# Editing a nanobody against a TetR-type protein

The surface covered by the binder combined several helices with a long, acidic loop, placing hydrophobic side chains among many glutamates. It belonged to an HTH TetR-type domain-containing protein from Bacillales, and the binder was a nanobody (VHH).

Target sequence: MSPRVSKEHLKQRRADILEAARQVFIEHGYEHTTMKHVMEAADVSRGGLYQYFSNKEDLFEALLEEGLTEETEDSLEKVESYWSLLMQLLFGEDGSPDTEMDPLAPSKLEFFITGRNDERRRAYGEKRYEMGLRIYDDLIKRGQKSGEFSDRYDSELVARSIITFIDGLALDHAILPDEKVKLKEQSALFVDYLKMALDVSSS

Starting nanobody: QVQLQESGGGLVQPGGSLRLSCAASGTSSFSFLAGWYRQAPGKERELVASIHVFRGLKYAESVEGRFTISRDNVKNTLYLQMNSLKPEDTAMYYCRDVLTNSWGQGTQVTVSS

Predicted complex (target, then binder):
Amino acid sequence: MSPRVSKEHLKQRRADILEAARQVFIEHGYEHTTMKHVMEAADVSRGGLYQYFSNKEDLFEALLEEGLTEETEDSLEKVESYWSLLMQLLFGEDGSPDTEMDPLAPSKLEFFITGRNDERRRAYGEKRYEMGLRIYDDLIKRGQKSGEFSDRYDSELVARSIITFIDGLALDHAILPDEKVKLKEQSALFVDYLKMALDVSSS
Amino acid sequence: QVQLQESGGGLVQPGGSLRLSCAASGTSSFSFLAGWYRQAPGKERELVASIHVFRGLKYAESVEGRFTISRDNVKNTLYLQMNSLKPEDTAMYYCRDVLTNSWGQGTQVTVSS
């Protein structure tokens, strides 16, 4: 075929590979996923895959980067409801605790835990944690300044408790049958805890 | 205030491609949760694709493998690349920025022979 492709076609091909890889990591977990699994799922040759990603770690990090952007404080300036935004950050598009857990969450946890003795992966994990912490902390702090949330608790501590809850659910999901995770019930209870901590009206 | 302006819709034959753009004015950045929705006549608005700051990209099953959502933070623009279009993709397409609870006015995509 043509040796030259548009920038848009290369971007599309990379995105297709990443989406196939996401499904593979969900099915097999991080450690048991191979580049061959990804080649088969994406229907690409070895050369086609390695053109974009040198190894499994690079591939997985690219998946983790897909949603990320540098958050600015200006983007939170005129949020109509900080509570609604917090629910959407936690539970997705409709903000409902009935929403399924991010199916990649157990593989994310596996990736960082098995890499705890690797300097690169630890540094990356710290960077990711700080980014997530900043997002929740800034949102909560803004809600406190607006009067929507009580300032009884330090915003950073509330944000840390959210991250801890999410990580704990990922662990439950990794080691328990789905029906024993009680995802909906645990999430609804955690929402109640947040309402109490932030003094948000029942809805 | 934030205004969202979609562009790139139009009439296209089956198998064709279109690229939708959503430009945001003001302070919007599509940072937390942004996406494309569509609504065909007589049907409910449905999610097509989204970018979530923590969960990454999500696609409706009906468009997976054919559509790609992307974002350019410098231009403050959200994109939807639509390939291998089918008559079933005919709808009004809307962009959304969850942070500001903003919707665009929509752009019509019509796929017919």

All structures and binding changes described here were computed, not observed in experiments. Numbering is sequential along each chain and follows no antibody scheme. Each round edited the incumbent, the best design up to that point, and was judged against it.

## 1. L99K and T100S

In CDR3, Leu99 lay against the target's Ser75 and Leu85, while Thr100 had no lasting contact. With L99K and T100S, the binder was predicted to bind more tightly, and it became the incumbent. Lys99 touched only Ser75, and Ser100 remained free. The contacts did not explain the gain, although a positive charge may have suited this acidic loop.

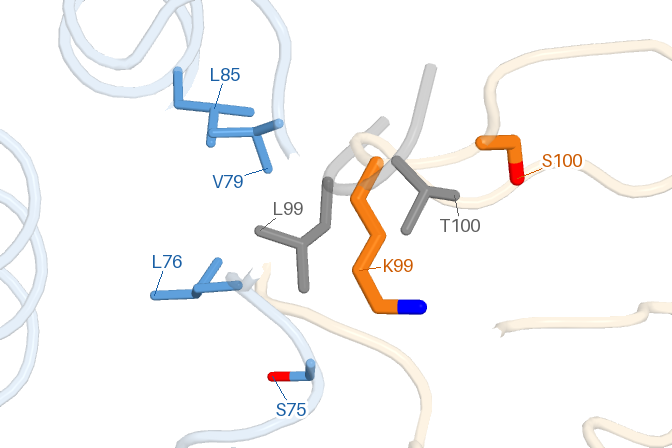
L99K and T100S near the target's Ser75, Leu76, Val79 and Leu85, with old side chains gray, new ones orange and target residues blue. Only one of the repeated predictions is pictured each time, with dashes for its possible hydrogen bonds; some don't hold up in repeat predictions, and the text doesn't count them.

## 2. S28T and V98L

Ser28 in CDR1 had no persistent partner, and Val98 in CDR3 rested on the target's Leu85 and Gln88. For the binder carrying S28T and V98L, the modelled association was strongly disfavored. Thr28 stayed free, Leu98 kept only Leu85, and two hydrogen bonds elsewhere disappeared. The longer leucine may have shifted the binder, but neither edit was tested alone.

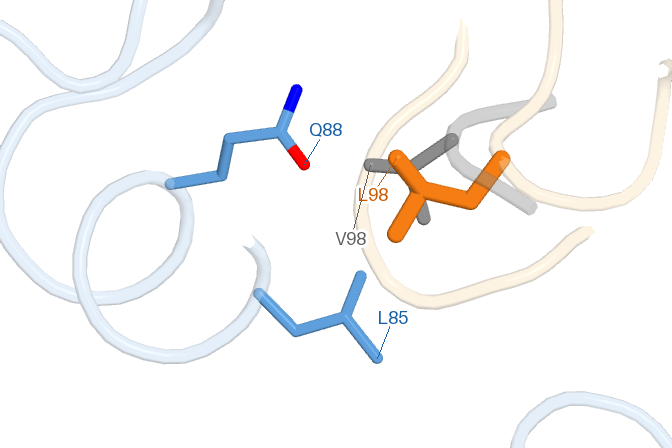
V98L beside the target's Leu85 and Gln88.

## 3. S31Y and V53I

Ser31 in CDR1 hydrogen-bonded to the target's Glu71, and Val53 in CDR2 touched its Leu68 and Ile135. For the S31Y/V53I variant, predicted affinity improved, and both edits were carried forward. Tyr31 spread across Thr69, Glu71 and Ser75, Ile53 retained Ile135, and the binder's Phe32 reached Ser75 and Leu76. Broader coverage of the loop plausibly outweighed the lost hydrogen bond.

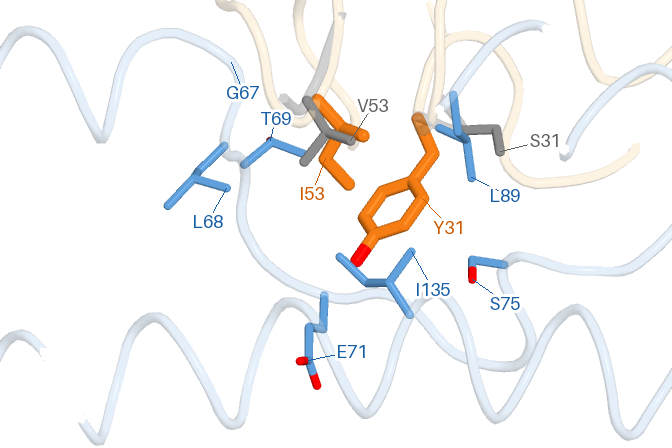
S31Y and V53I with the target's Leu68, Thr69, Glu71, Ser75 and Ile135.

## 4. I53V and Y59H

In CDR2, Ile53 leaned on the target's Ile135, whereas Tyr59 made no regular contact. The I53V/Y59H variant was predicted to be about as good a binder as the incumbent, which stayed. Val53 only grazed its neighbours, and His59 brushed the target's Glu19. Unless the edits offset each other, this suggested that Tyr31 had supplied most of the previous gain.

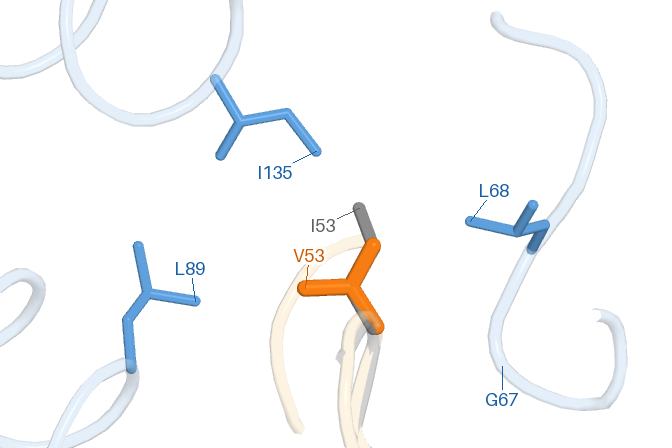
I53V among the target's Gly67, Leu68, Leu89 and Ile135.

## 5. K58N and S100G

Lys58 in CDR2 formed a salt bridge with the target's Glu93, and Ser100 skimmed its Lys78 and Glu80. With K58N and S100G, the binder appeared in the model to bind about as tightly, and neither edit was kept. Both new residues made only marginal contact. The salt bridge seemed dispensable, perhaps because water competes well for such charges.

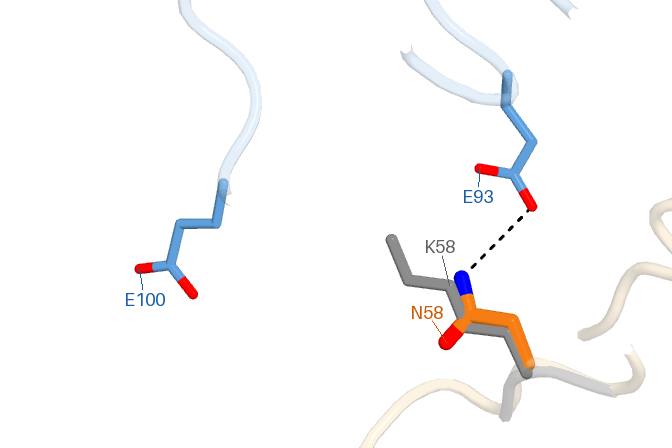
K58N near the target's Glu93 and Glu100.

## 6. H52T and K99L

His52 in CDR2 hydrogen-bonded to the target backbone at Gln88 and Leu89. Lys99 by now bonded to the backbone of Ser75, Glu77 and Glu80, and touched Val79. For the binder carrying H52T and K99L, predicted association was heavily disfavored. No reliable binding geometry emerged. Both edits removed side chains that bonded to the target backbone, so either could have been responsible.

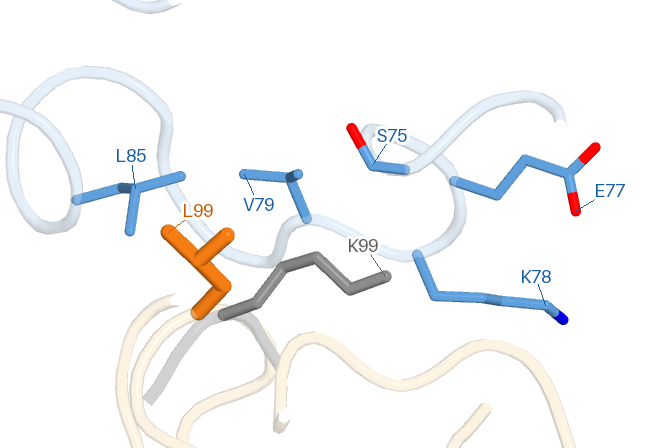
K99L, with the variant laid onto the earlier design's pose, near the target's Ser75, Glu77 and Val79.

## 7. H52K

This round changed only His52, which lay against the target's Leu89 as well as bonding to the backbone there. For the H52K variant, computed affinity declined sharply, and the binder could not be placed with confidence. Lysine also donates hydrogen bonds, so the site probably required the compact, rigid shape of the histidine ring.

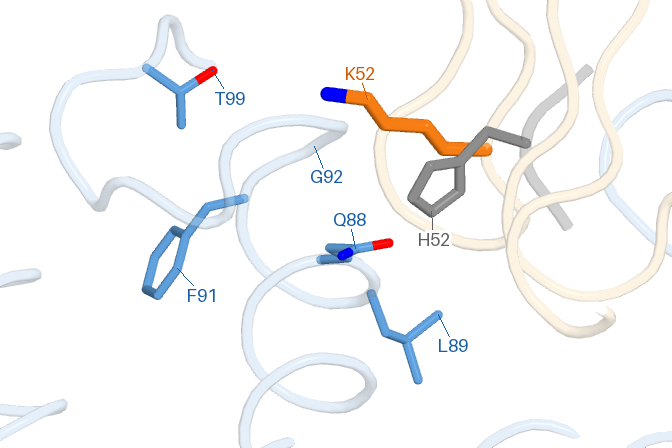
H52K beside the target's Gln88, Leu89, Phe91 and Gly92.

## 8. I53V and K99L

Ile53 contacted the target's Ile135, and Lys99 held the loop between Ser75 and Glu80. The I53V/K99L variant was predicted to be a far worse binder than the incumbent. Val53 made glancing contacts, and Leu99 touched only Ser75, with the hydrogen bonds gone. Because I53V had been tolerated in round 4, the likelier cause was losing lysine's amino group, a good partner for backbone carbonyls.

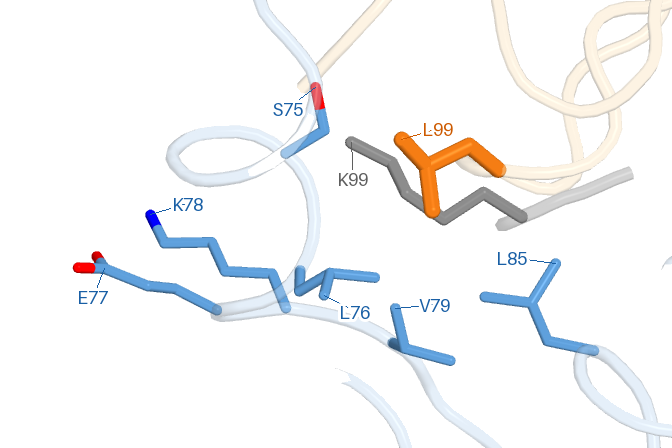
K99L against the target's Ser75, Glu77, Val79 and Leu85.

## 9. Y31W and Y59D

Tyr31 covered the target's Thr69, Glu71 and Ser75, while Tyr59 had no stable partner. With Y31W and Y59D, the binder was expected to bind much less tightly. Its position was left uncertain. Tryptophan may have been too bulky for the loop, or aspartate may have been repelled by the acidic surface.

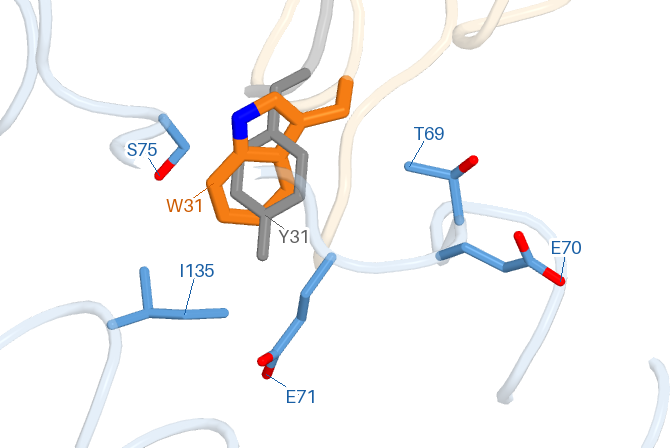
Y31W, with the variant laid onto the earlier design's pose, near the target's Thr69, Glu71 and Ser75.

## 10. L33W

Leu33 in CDR1 rested against the target's Glu93. For the binder carrying L33W, computed association was strongly disfavored. No dependable arrangement of the complex was found, suggesting that the large indole ring lacked room here.

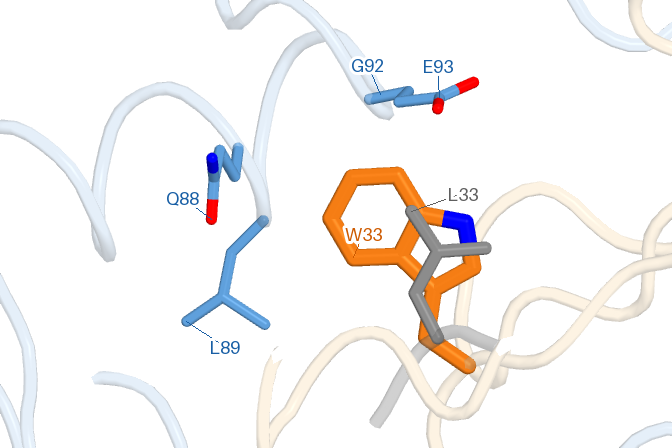
L33W near the target's Gln88, Leu89, Gly92 and Glu93.

## 11. L57N

Leu57 in CDR2 touched the target's Glu66. For the L57N variant, predicted affinity held roughly steady, and the incumbent remained. Asn57 kept the contact and hydrogen-bonded to Glu66 through both side chain and backbone. These bonds may simply have repaid the cost of stripping water from the polar groups.

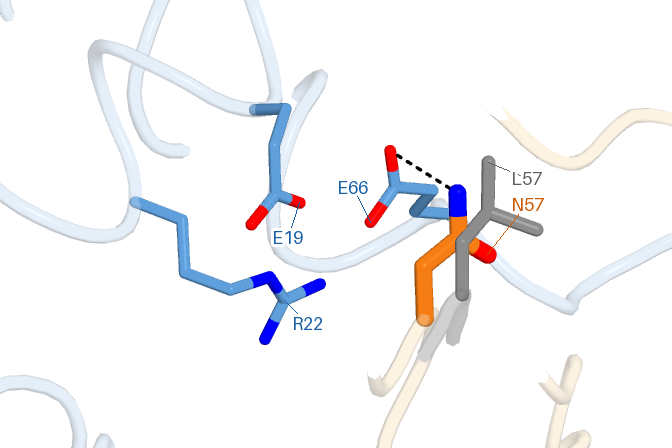
L57N with the target's Glu19, Arg22 and Glu66.

## 12. F32N and H52Q

Phe32 in CDR1 sat among the target's Ser75, Leu76, Leu85, Leu89 and Ile135, and His52 bonded to the backbone of Gln88 and Leu89. The F32N/H52Q variant was modelled as a much worse binder than the incumbent. It had no trustworthy pose. Asparagine was probably ill suited to a hydrophobic pocket, though replacing His52 might have been enough.

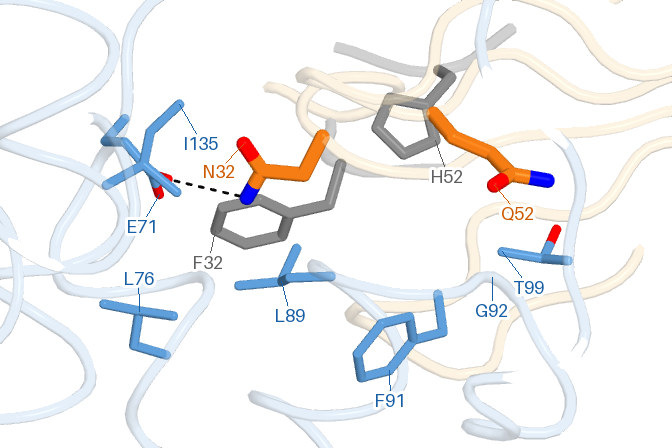
F32N and H52Q near the target's Leu76, Leu89, Gly92 and Ile135.

## 13. F54L and R55K

In CDR2, Phe54 contacted the target's Leu89, Gly132, Ile135 and Tyr136, and its backbone bonded to Lys108. Arg55 bonded to the backbone of Leu90 and touched Phe91 and Asp102. With F54L and R55K, the binder was predicted to bind less tightly. Leu54 kept only Ile135 and Tyr136, while Lys55 lost Asp102. The smaller side chains presumably filled this region less completely.

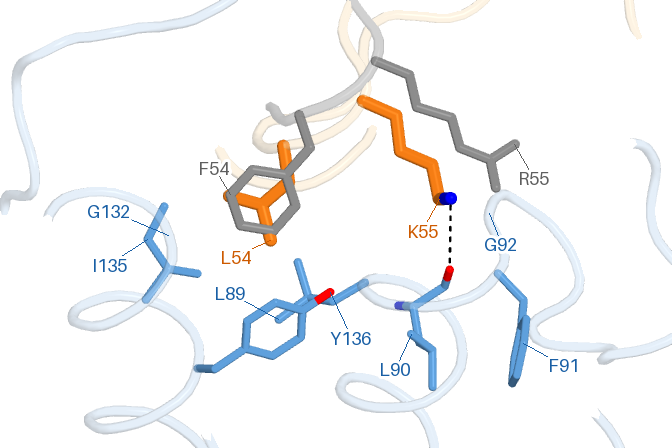
F54L and R55K among the target's Leu89, Leu90, Phe91, Gly132, Ile135 and Tyr136.

## 14. I53G and L57I

Ile53 met the target's Ile135, and Leu57 its Glu66. For the binder carrying I53G and L57I, predicted association was greatly disfavored. The model could not settle on a placement. Glycine may have left a cavity or loosened CDR2, although branching close to the backbone at position 57 could also have interfered.

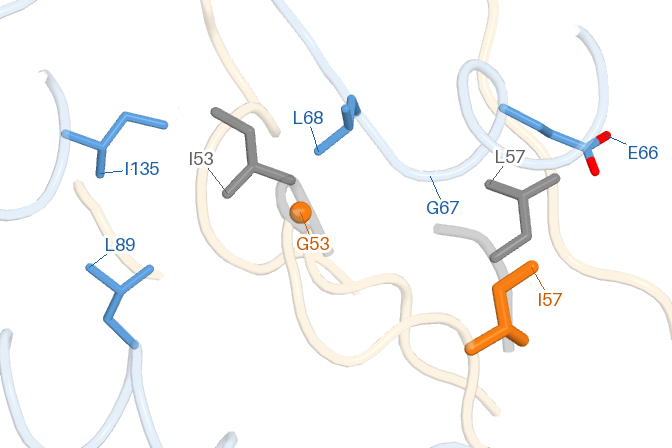
I53G and L57I near the target's Glu66, Gly67, Leu68 and Ile135.

## 15. F32L and L57F

Phe32 occupied the pocket lined by the target's Leu76, Leu85, Leu89 and Ile135, and Leu57 lay on Glu66. For the F32L/L57F variant, modelled affinity declined. Leu32 scarcely reached the pocket walls, whereas Phe57 kept Glu66 and added Gly67. Underfilling the pocket was therefore the more plausible cause.

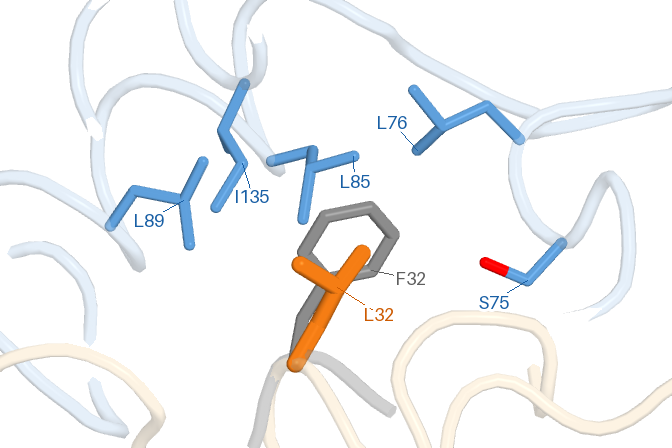
F32L among the target's Ser75, Leu76, Leu85, Leu89 and Ile135.

## 16. L33I

The only steady partner of Leu33 was the target's Glu93. The L33I variant was predicted to be a better binder than the incumbent, and replaced it. Ile33 added Gln88 and Leu89, while the binder's His52 gained Gly92 and its Lys99 gained Leu85. Since leucine and isoleucine are isomers, shape probably mattered, with the earlier branch fitting closer to the helix.

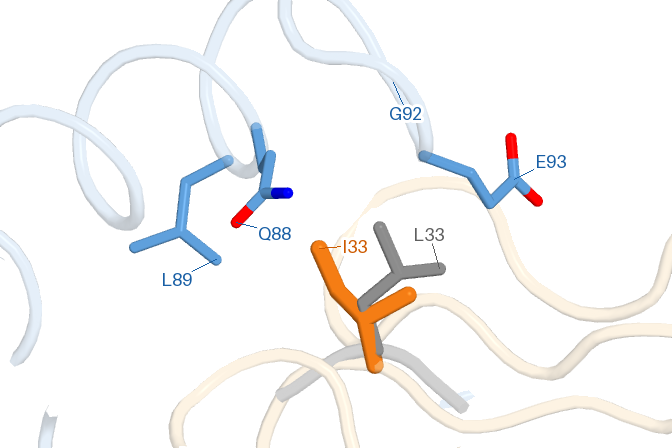
L33I against the target's Gln88, Leu89, Gly92 and Glu93.

## 17. F32M and K99W

Phe32 filled the target's hydrophobic pocket, while Lys99 bonded to the loop backbone and touched Val79 and Leu85. With F32M and K99W, the binder was computed to bind far less tightly. Met32 made only faint contacts, and Trp99 lay on Leu76, Leu85 and Leu89 without the loop hydrogen bonds. Its new packing apparently could not compensate for the losses at both positions.

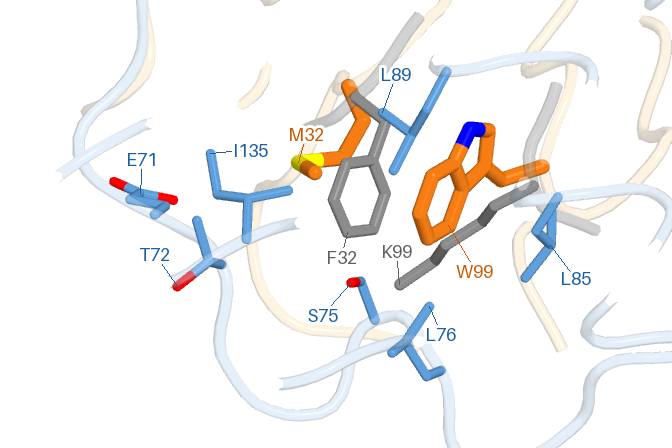
K99W and F32M with the target's Ser75, Leu76, Leu85, Leu89 and Ile135.

## The resulting design

The best design came from round 16 and carried S31Y, L33I, V53I, L99K and T100S. It was predicted to bind far better than the starting nanobody, with a confidently modelled interface.

Final nanobody: QVQLQESGGGLVQPGGSLRLSCAASGTSSFYFIAGWYRQAPGKERELVASIHIFRGLKYAESVEGRFTISRDNVKNTLYLQMNSLKPEDTAMYYCRDVKSNSWGQGTQVTVSS

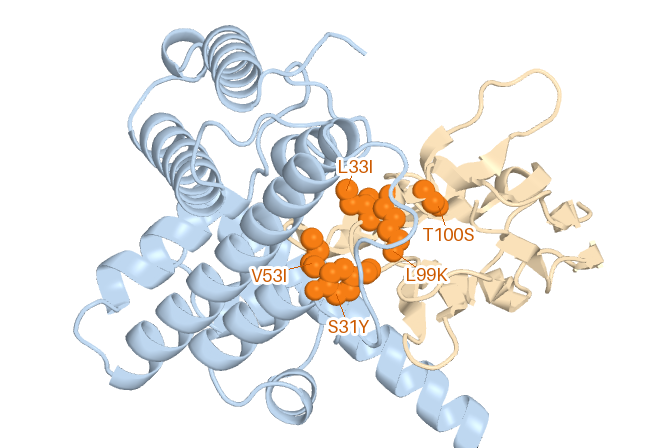
The final complex, with the target pale blue, the binder pale orange and side chains that differ from the start as orange spheres.

## What the target wanted from a binder

The predictions favored an aromatic core, with the binder's Phe32 among the target's Leu76, Leu85, Leu89 and Ile135, and its Phe54 against Gly132 and Tyr136. Beside this core they favored three binder residues bonded to the target backbone: His52 at Gln88 and Leu89, Arg55 at Leu90, and Lys99 along the acidic loop. Tyrosine suited binder position 31, isoleucine position 33, and a small branched side chain position 53. Asparagine was tolerated at 57 and 58, as was glycine at 100.

The predictions argued against tryptophan at 33, replacing His52, and hydrophobic residues at 99. Smaller side chains at 32, 54 and 55, glycine at 53, leucine at 98, tryptophan at 31 and aspartate at 59 also looked best avoided, though each was tested only alongside another edit.